The target is a STAS/SEC14 domain-containing protein from Curvibacter, possibly a single domain of it: MPDSTPIYSDQFGPRKFKPHGRVTYEYSGKMLWANAIGPFNQELMAAVLEMARIAFPVMTAQGPWVHICTFHESALCSPEVLTDLGSALSEMARGGVAPQAMAFVLPAAVEGSALMGPLYAKVFQGTGVPFAHFADRDAACAWVESVFGAWQSPTDTRP

The starting design is an 82-residue minibinder: SEESDEAREEAREQIQDLLEQAREYRSELREFIAESERRLRRMRRRGEGGSPEAERIEEEKEMKEELLEILDALEELLKAML

Backbone model:
């Protein structure tokens, strides 16, 4: 499999309305990196979910994996977008294609970080996917690596 | 039970904290929009209203106005959870 192949939300088809923000994926080994440029509307969330429905099974087929999403500009989204995200994540978790850990990087300078961190955490709480949010990327990386390390102990076997 | 009452009180406090944060972001957005309007007015007086910088400020202001609508919806959600 290729080491890293960028996947962009725009790759999943044209929209009649341009998405508000943009989410890009970068794949590297066990890590799926995302950069999310908010704010998030329904059109962007639909495109992101189409990306996830393709990427998450591919990542899962290659073994246990982790996901880090870094937010830029704004983390704000509507309650309907939160609901759509939670429903899709729950569906993917039940289907066995969710990551072993998901972290959001919500720097203080990104608009809405203090409000949205706890709200995103409530979304993930219902999914069963281990989740945490952090102000900086290094903390997020350390956390997902610790969760992944516990999963990949020398005696572990893949489910 | 006492354990159920404690969980309910903790959840309510968490929701109230989030509601306060939403109100703070609303205030920040309104201030940003007001400053953007002042900058645009000054630029128009200098004949720079059609400049690339004025267009960028206008676009950013419009995005923040959309965010006020999103915050209104988030505040309604949080209030309903109380």
């Amino acid at each position: 499999m290729p080491d890293s192949t960028p996947i962009y939300s725009d790759q999943f088809g044209p929209r009649k309305f341009k998405p508000h923000g943009r989410v890009t994926y970068e794949y590297s080994g066990k890590m799926l990196w995302a950069n999310a440029i908010g704010p998030f509307n329904q059109e962007l969330m639909a495109a992101v979910l189409e990306m996830a429905r393709i990427a998450f099974p591919v990542m899962t087929a290659q073994g246990p994996w982790v996901h880090i999403c870094t937010f830029h500009e704004s983390a704000l989204c509507s309650p309907e977008v939160l609901t759509d995200l939670g429903s899709a994540l729950s569906e993917m978790a039940r289907g066995g294609v969710a990551p072993q850990a998901m972290a959001f990087v919500l720097p203080a300078a990104v608009e809405g970080s203090a409000l949205m961190g706890p709200l995103y955490a409530k979304v993930f709480q219902g999914t069963g996917v281990p989740f945490a949010h952090f102000a900086d990327r290094d903390a997020a990386c350390a956390w997902v690596e610790s969760v992944f390390g516990a999963w990949q102990s020398p005696t572990d076997t893949r489910p | 039970s006492e354990e159920s009452d404690e969980a309910r009180e903790e959840a309510r406090e968490q929701i109230q904290d989030l509601l306060e944060q939403a109100r703070e972001y609303r205030s920040e957005l309104r201030e940003f929009i007001a400053e953007s309007e002042r900058r645009l007015r000054r630029m128009r007086r200098r004949g720079e209203g059609g400049s690339p910088e004025a267009e960028r400020i206008e676009e950013e202001k419009e995005m923040k106005e959309e965010l006020l609508e999103i915050l209104d919806a988030l505040e309604e959600l949080l209030k309903a959870m109380l």

The binder's first helix lies along target residues E111 to P118, where a loop runs into a helix. Its second helix crosses target P39 and the stretch from L76 to P79. All structures and outcomes here come from computational prediction, and none has been checked by experiment. Each round is compared with the baseline, the best design up to that point.

Round 1 tests L29H, and predicted affinity is essentially unchanged. Binder L29 only grazes target E111, whereas histidine hydrogen-bonds to it. Binder L71 and L74 also gain contacts, with target L76 and M116 respectively, but these bring no net benefit and the baseline stays.

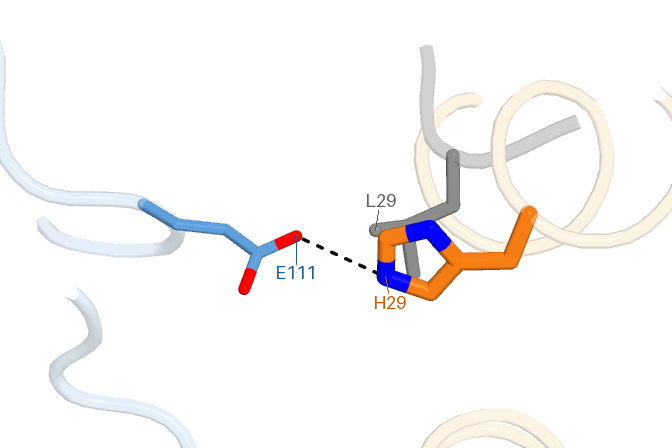
L29H beside target E111, with the old side chain in gray, the new one in orange and target residues in blue. Only one of the repeated predictions is pictured each time, with dashes for its possible hydrogen bonds; only those that persist from model to model count as bonds in the text.

In round 2, Q21N leaves predicted affinity about level and is not kept. Glutamine rests against target A114 and L115 and hydrogen-bonds to the L115 backbone. The shorter asparagine just brushes A114, so those contacts appear dispensable.

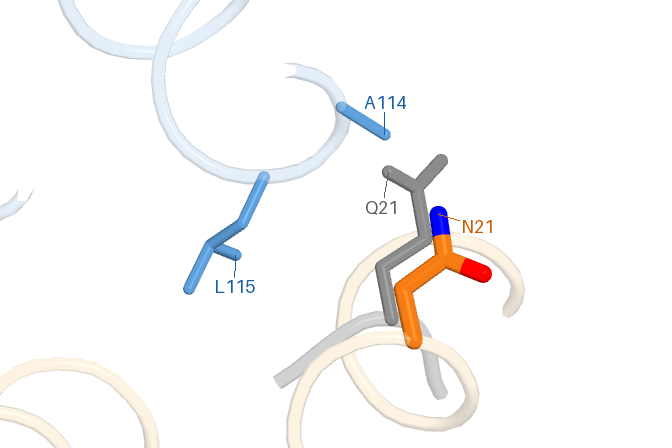
Q21N with target A114 and L115.

Round 3 introduces L67E, and predicted affinity rises sharply. Like leucine, the glutamate sits against target P39 and L76, but it also brings a negative charge close to target E111, which would ordinarily be unfavorable. The contacts do not explain the gain. This design becomes the baseline.

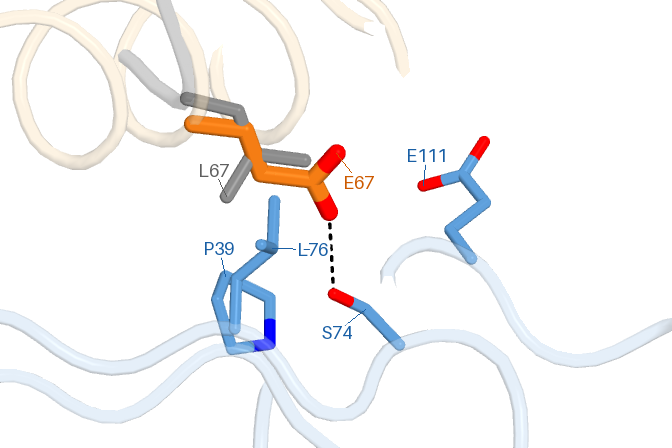
L67E among target P39, S74, L76 and E111.

With K61H+L77M in round 4, predicted affinity is higher, and both mutations are carried forward. Binder position 61 has no steady target contact with either residue. At 77, leucine meets target P79, while the longer, flexible methionine also reaches L82 and L119. This wider hydrophobic contact is a plausible cause, though neither mutation is tested alone.

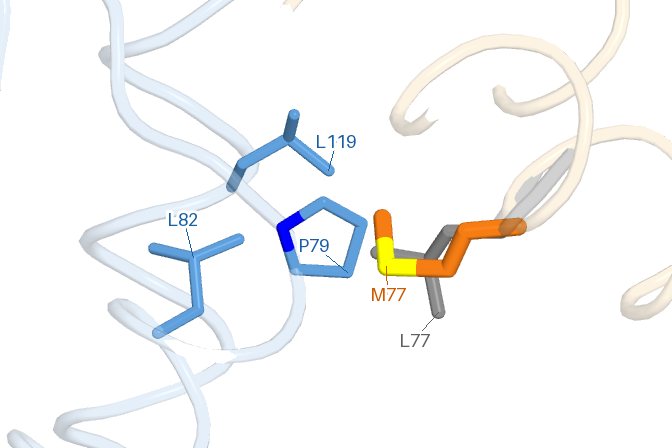
L77M with target P79, L82 and L119, the old binder overlaid on the new pose.

Round 5 combines I70V+L74Y, and the design is far less likely to bind, by the model. In the baseline, binder I70 touches target P39, L76 and C77, and binder L74 touches P79. The variant has no reliable predicted placement, so its contacts cannot be read. Trimming one side chain while enlarging its neighbor may spoil the fit, and both mutations are dropped.

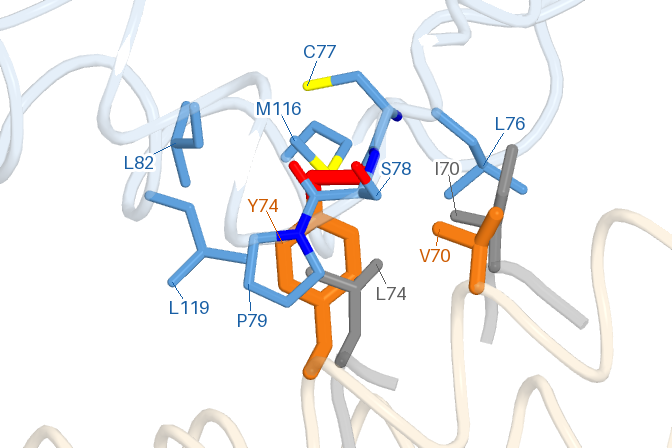
L74Y and I70V near target L76 to P79, L82, M116 and L119.

For E66H+L74V, round 6, predicted affinity falls and the baseline holds. Binder position 66 stays marginal, skimming target N41 before and both P39 and N41 afterward. V74 keeps the contact with target P79 and adds L115, so lost contacts do not account for the decline. Valine's weaker helix preference could contribute.

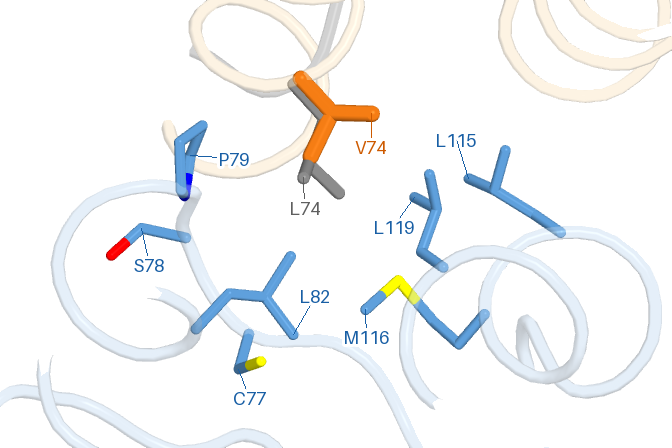
L74V near target C77 to P79, L82, L115, M116 and L119.

Round 7 pairs E62N+E67D, and predicted affinity is much lower. Neither residue at binder position 62 holds a steady target contact. D67 stays near target L76 and the like-charged E111 but loses P39, and binder Y25 loses a hydrogen bond to the target A114 backbone. Aspartate may be a poor fit here, although E62N could share responsibility. The pair is discarded.

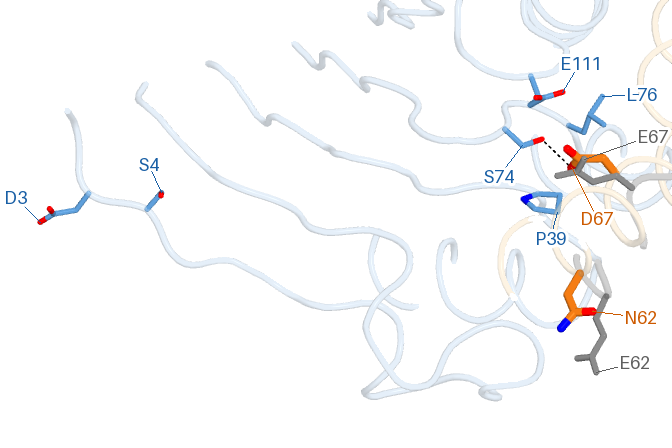
E67D and E62N with target D3, S4, P39, S74, L76 and E111.

In round 8, L29V+M81Q raises predicted affinity. Binder position 29 remains at the fringe of target E111, and Q81 only grazes target K122, which methionine lay against. Elsewhere, binder Y25 gains contact with target E111 and a hydrogen bond to the S113 backbone, while binder I70 gains target S78. The benefit may therefore come indirectly, from better seating of the helices. Both mutations join the baseline.

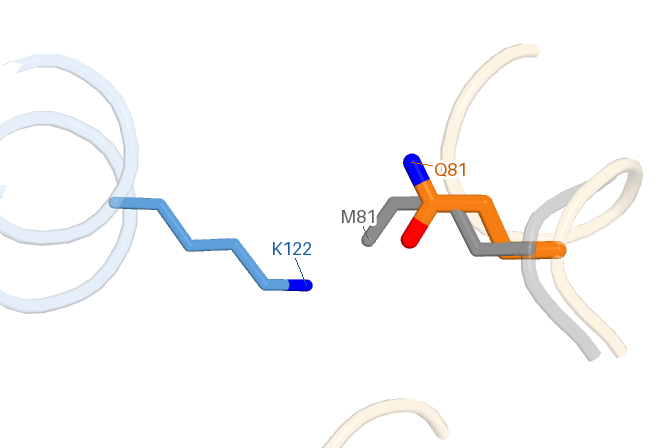
M81Q beside target K122.

Round 9 tests Y25F+M63N, and predicted affinity is lower. Without the tyrosine hydroxyl, F25 makes no hydrogen bonds to the backbone of target S113 and A114, and it trades target L115 for L76. N63 gives up methionine's contact with target P39 and only brushes target H20. Binder Q21 and I70 also lose target L115 and S78, respectively. Either mutation could be responsible, and neither is kept.

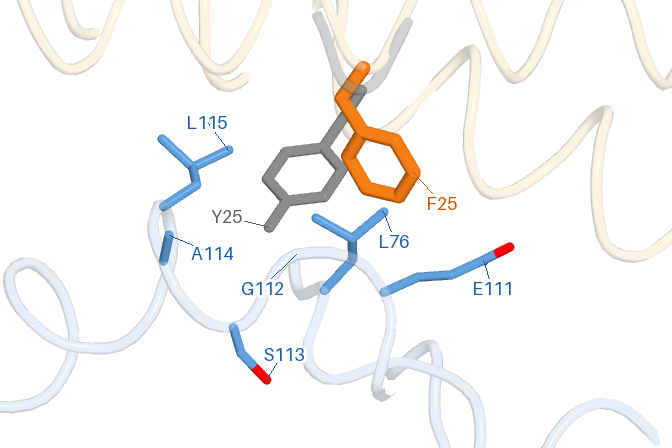
Y25F with target L76 and E111 to L115.

With L18V+Y25I in round 10, predicted affinity falls, leaving the baseline in place. Binder L18 covers target L115 and P118, but the smaller valine scarcely reaches L115. I25 retains target E111 and L115 while losing G112 and the backbone hydrogen bonds. This fits a role for the tyrosine hydroxyl, without separating it from the loss at 18.

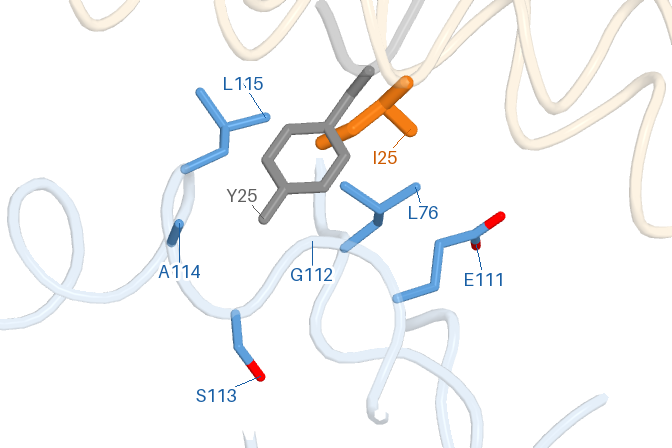
Y25I with target L76 and E111 to L115.

Round 11, Q81L, makes no appreciable difference to predicted affinity and is not adopted. Glutamine's faint contact with target K122 disappears with leucine, suggesting that this end of the binder contributes little directly.

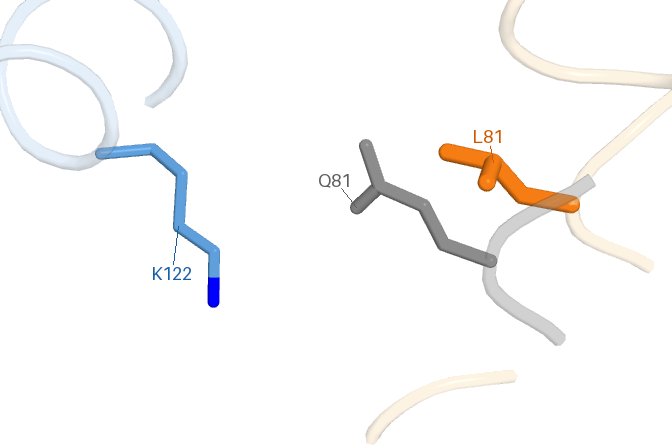
Q81L near target K122.

After A73S in round 12, predicted affinity is about the same. Both small side chains sit against target P79, so an added hydroxyl seems tolerated. The baseline keeps alanine.

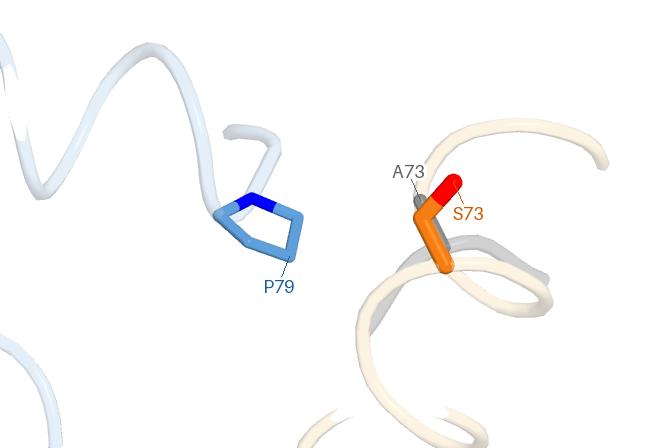
A73S beside target P79.

In round 13, D17G leaves predicted affinity level and is set aside. Binder position 17 has no steady target contact before or after. Binder Q21 slips away from target L115 at no evident cost, in line with round 2.

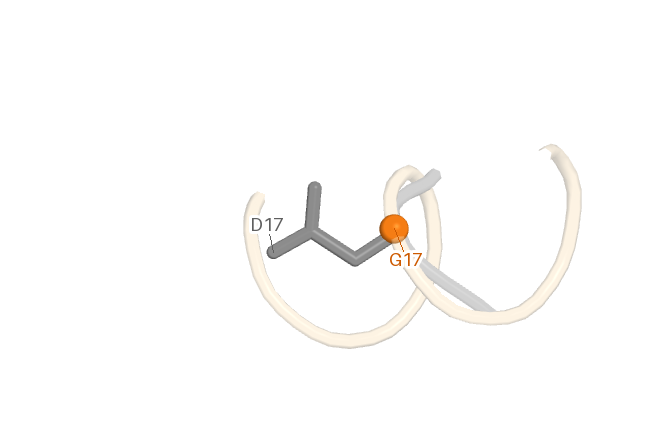
D17G, with no target residue close enough to be drawn.

Round 14 tries E67N, and the design is about as likely to bind, by the model. Asparagine keeps target L76, loses P39 and replaces the like-charge approach to E111 with a hydrogen bond. Neither a negative charge nor P39 contact therefore seems essential at binder position 67. Glutamate stays in the baseline.

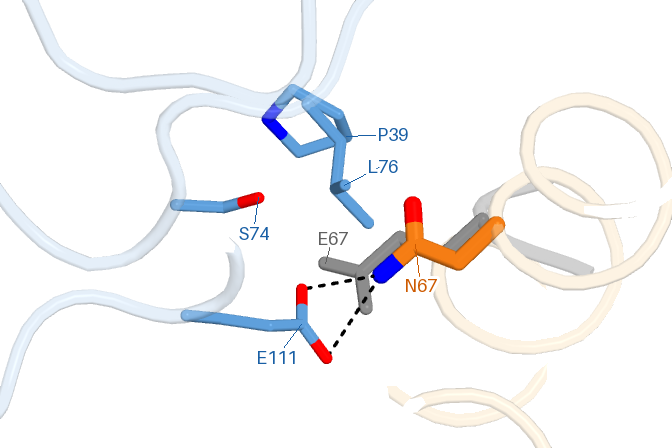
E67N among target P39, S74, L76 and E111.

With E67Q in round 15, predicted affinity falls steeply. Glutamine keeps target P39 and L76 and hydrogen-bonds to E111, which looks favorable locally. On the other helix, however, binder Y25 loses its hydrogen bonds to target S113 and A114, and binder Q21 loses target L115. The cost may lie in that disturbance, though why glutamine causes it is unclear. The mutation is dropped.

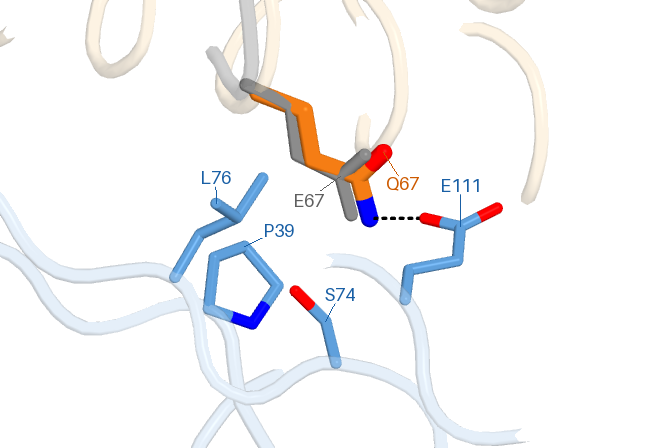
E67Q among target P39, S74, L76 and E111.

Round 16 introduces L18F, and predicted affinity is much lower. The ring meets target L115 and P118, as leucine does, but binder A22 loses L115 and binder Y25 loses its backbone hydrogen bonds. The extra bulk probably props the first helix away from the target. Leucine is retained.

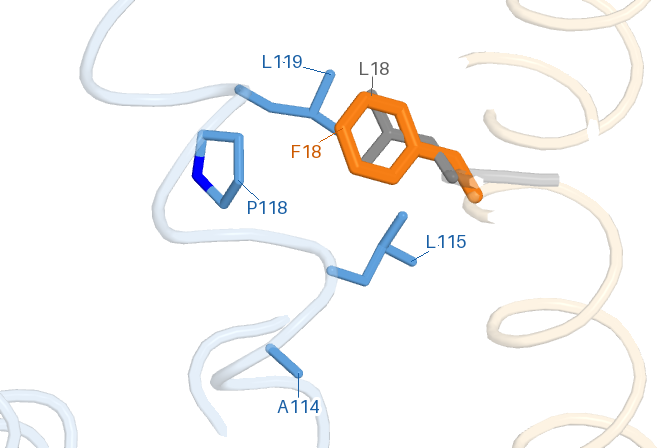
L18F with target A114, L115, P118 and L119.

For L18Y+A22F, round 17, the design is far less likely to bind, by the model, and is not kept. Y18 still touches target L115 and P118, and F22 takes over alanine's contact with L115. Binder Y25, though, loses target G112 and its hydrogen bonds to S113 and A114. Crowding is again a reasonable inference, although the share due to A22F is unknown.

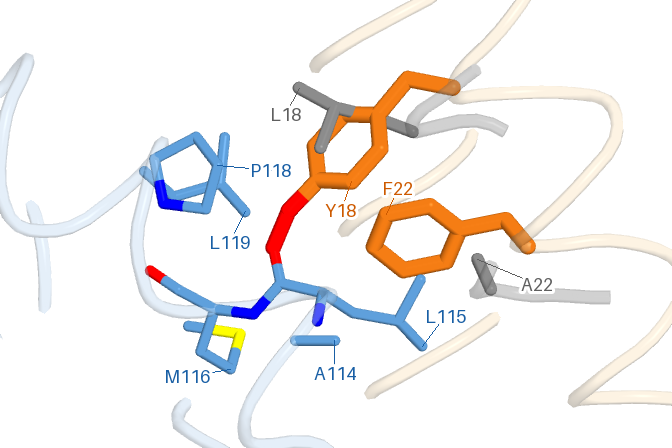
L18Y and A22F with target A114, L115, M116, P118 and L119.

The best design overall comes from round 8 and carries L29V+K61H+L67E+L77M+M81Q. Its interface is modelled with confidence, and its predicted affinity is far higher than that of the starting design: SEESDEAREEAREQIQDLLEQAREYRSEVREFIAESERRLRRMRRRGEGGSPEAERIEEEHEMKEEELEILDALEEMLKAQL

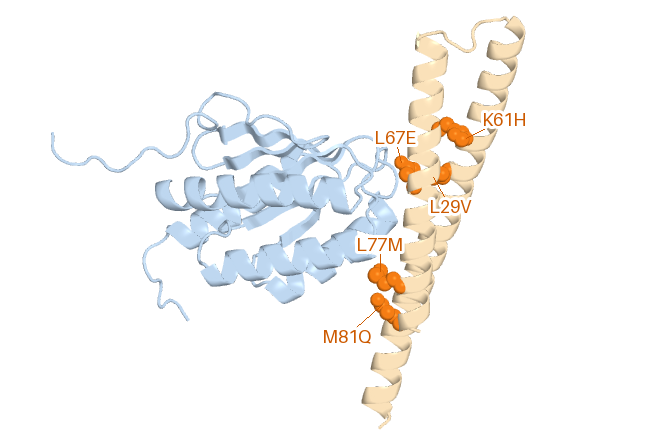
The final complex, with the target in pale blue, the binder in pale orange and side chains that differ from the start as orange spheres.

On the binder's first helix, the predictions favor leucine at 18 against target L115 and P118, with alanine at 22 beside it and tyrosine at 25 hydrogen-bonding to the backbone of target S113 and A114. Loss of tyrosine's bonding there accompanies most of the declines. Aromatic residues at 18 are best avoided, and shrinking 18 while replacing Y25 also fares poorly.

On the second helix, the favored design places hydrophobic M63, I70, L71 and L74 over target P39 and L76 to P79, with a small residue at 73 and methionine at 77 reaching toward target L119. Most of that support comes from contacts and paired mutations. Binder K64 forms a salt bridge with target E111 but is never varied. At 67, the predictions favor glutamate or asparagine over leucine, glutamine and possibly aspartate, a pattern that neither charge nor size alone explains. Binder positions 17, 21, 29 and 81 tolerate the substitutions tried, and a new hydrogen bond to target E111 is not in itself enough to raise predicted affinity.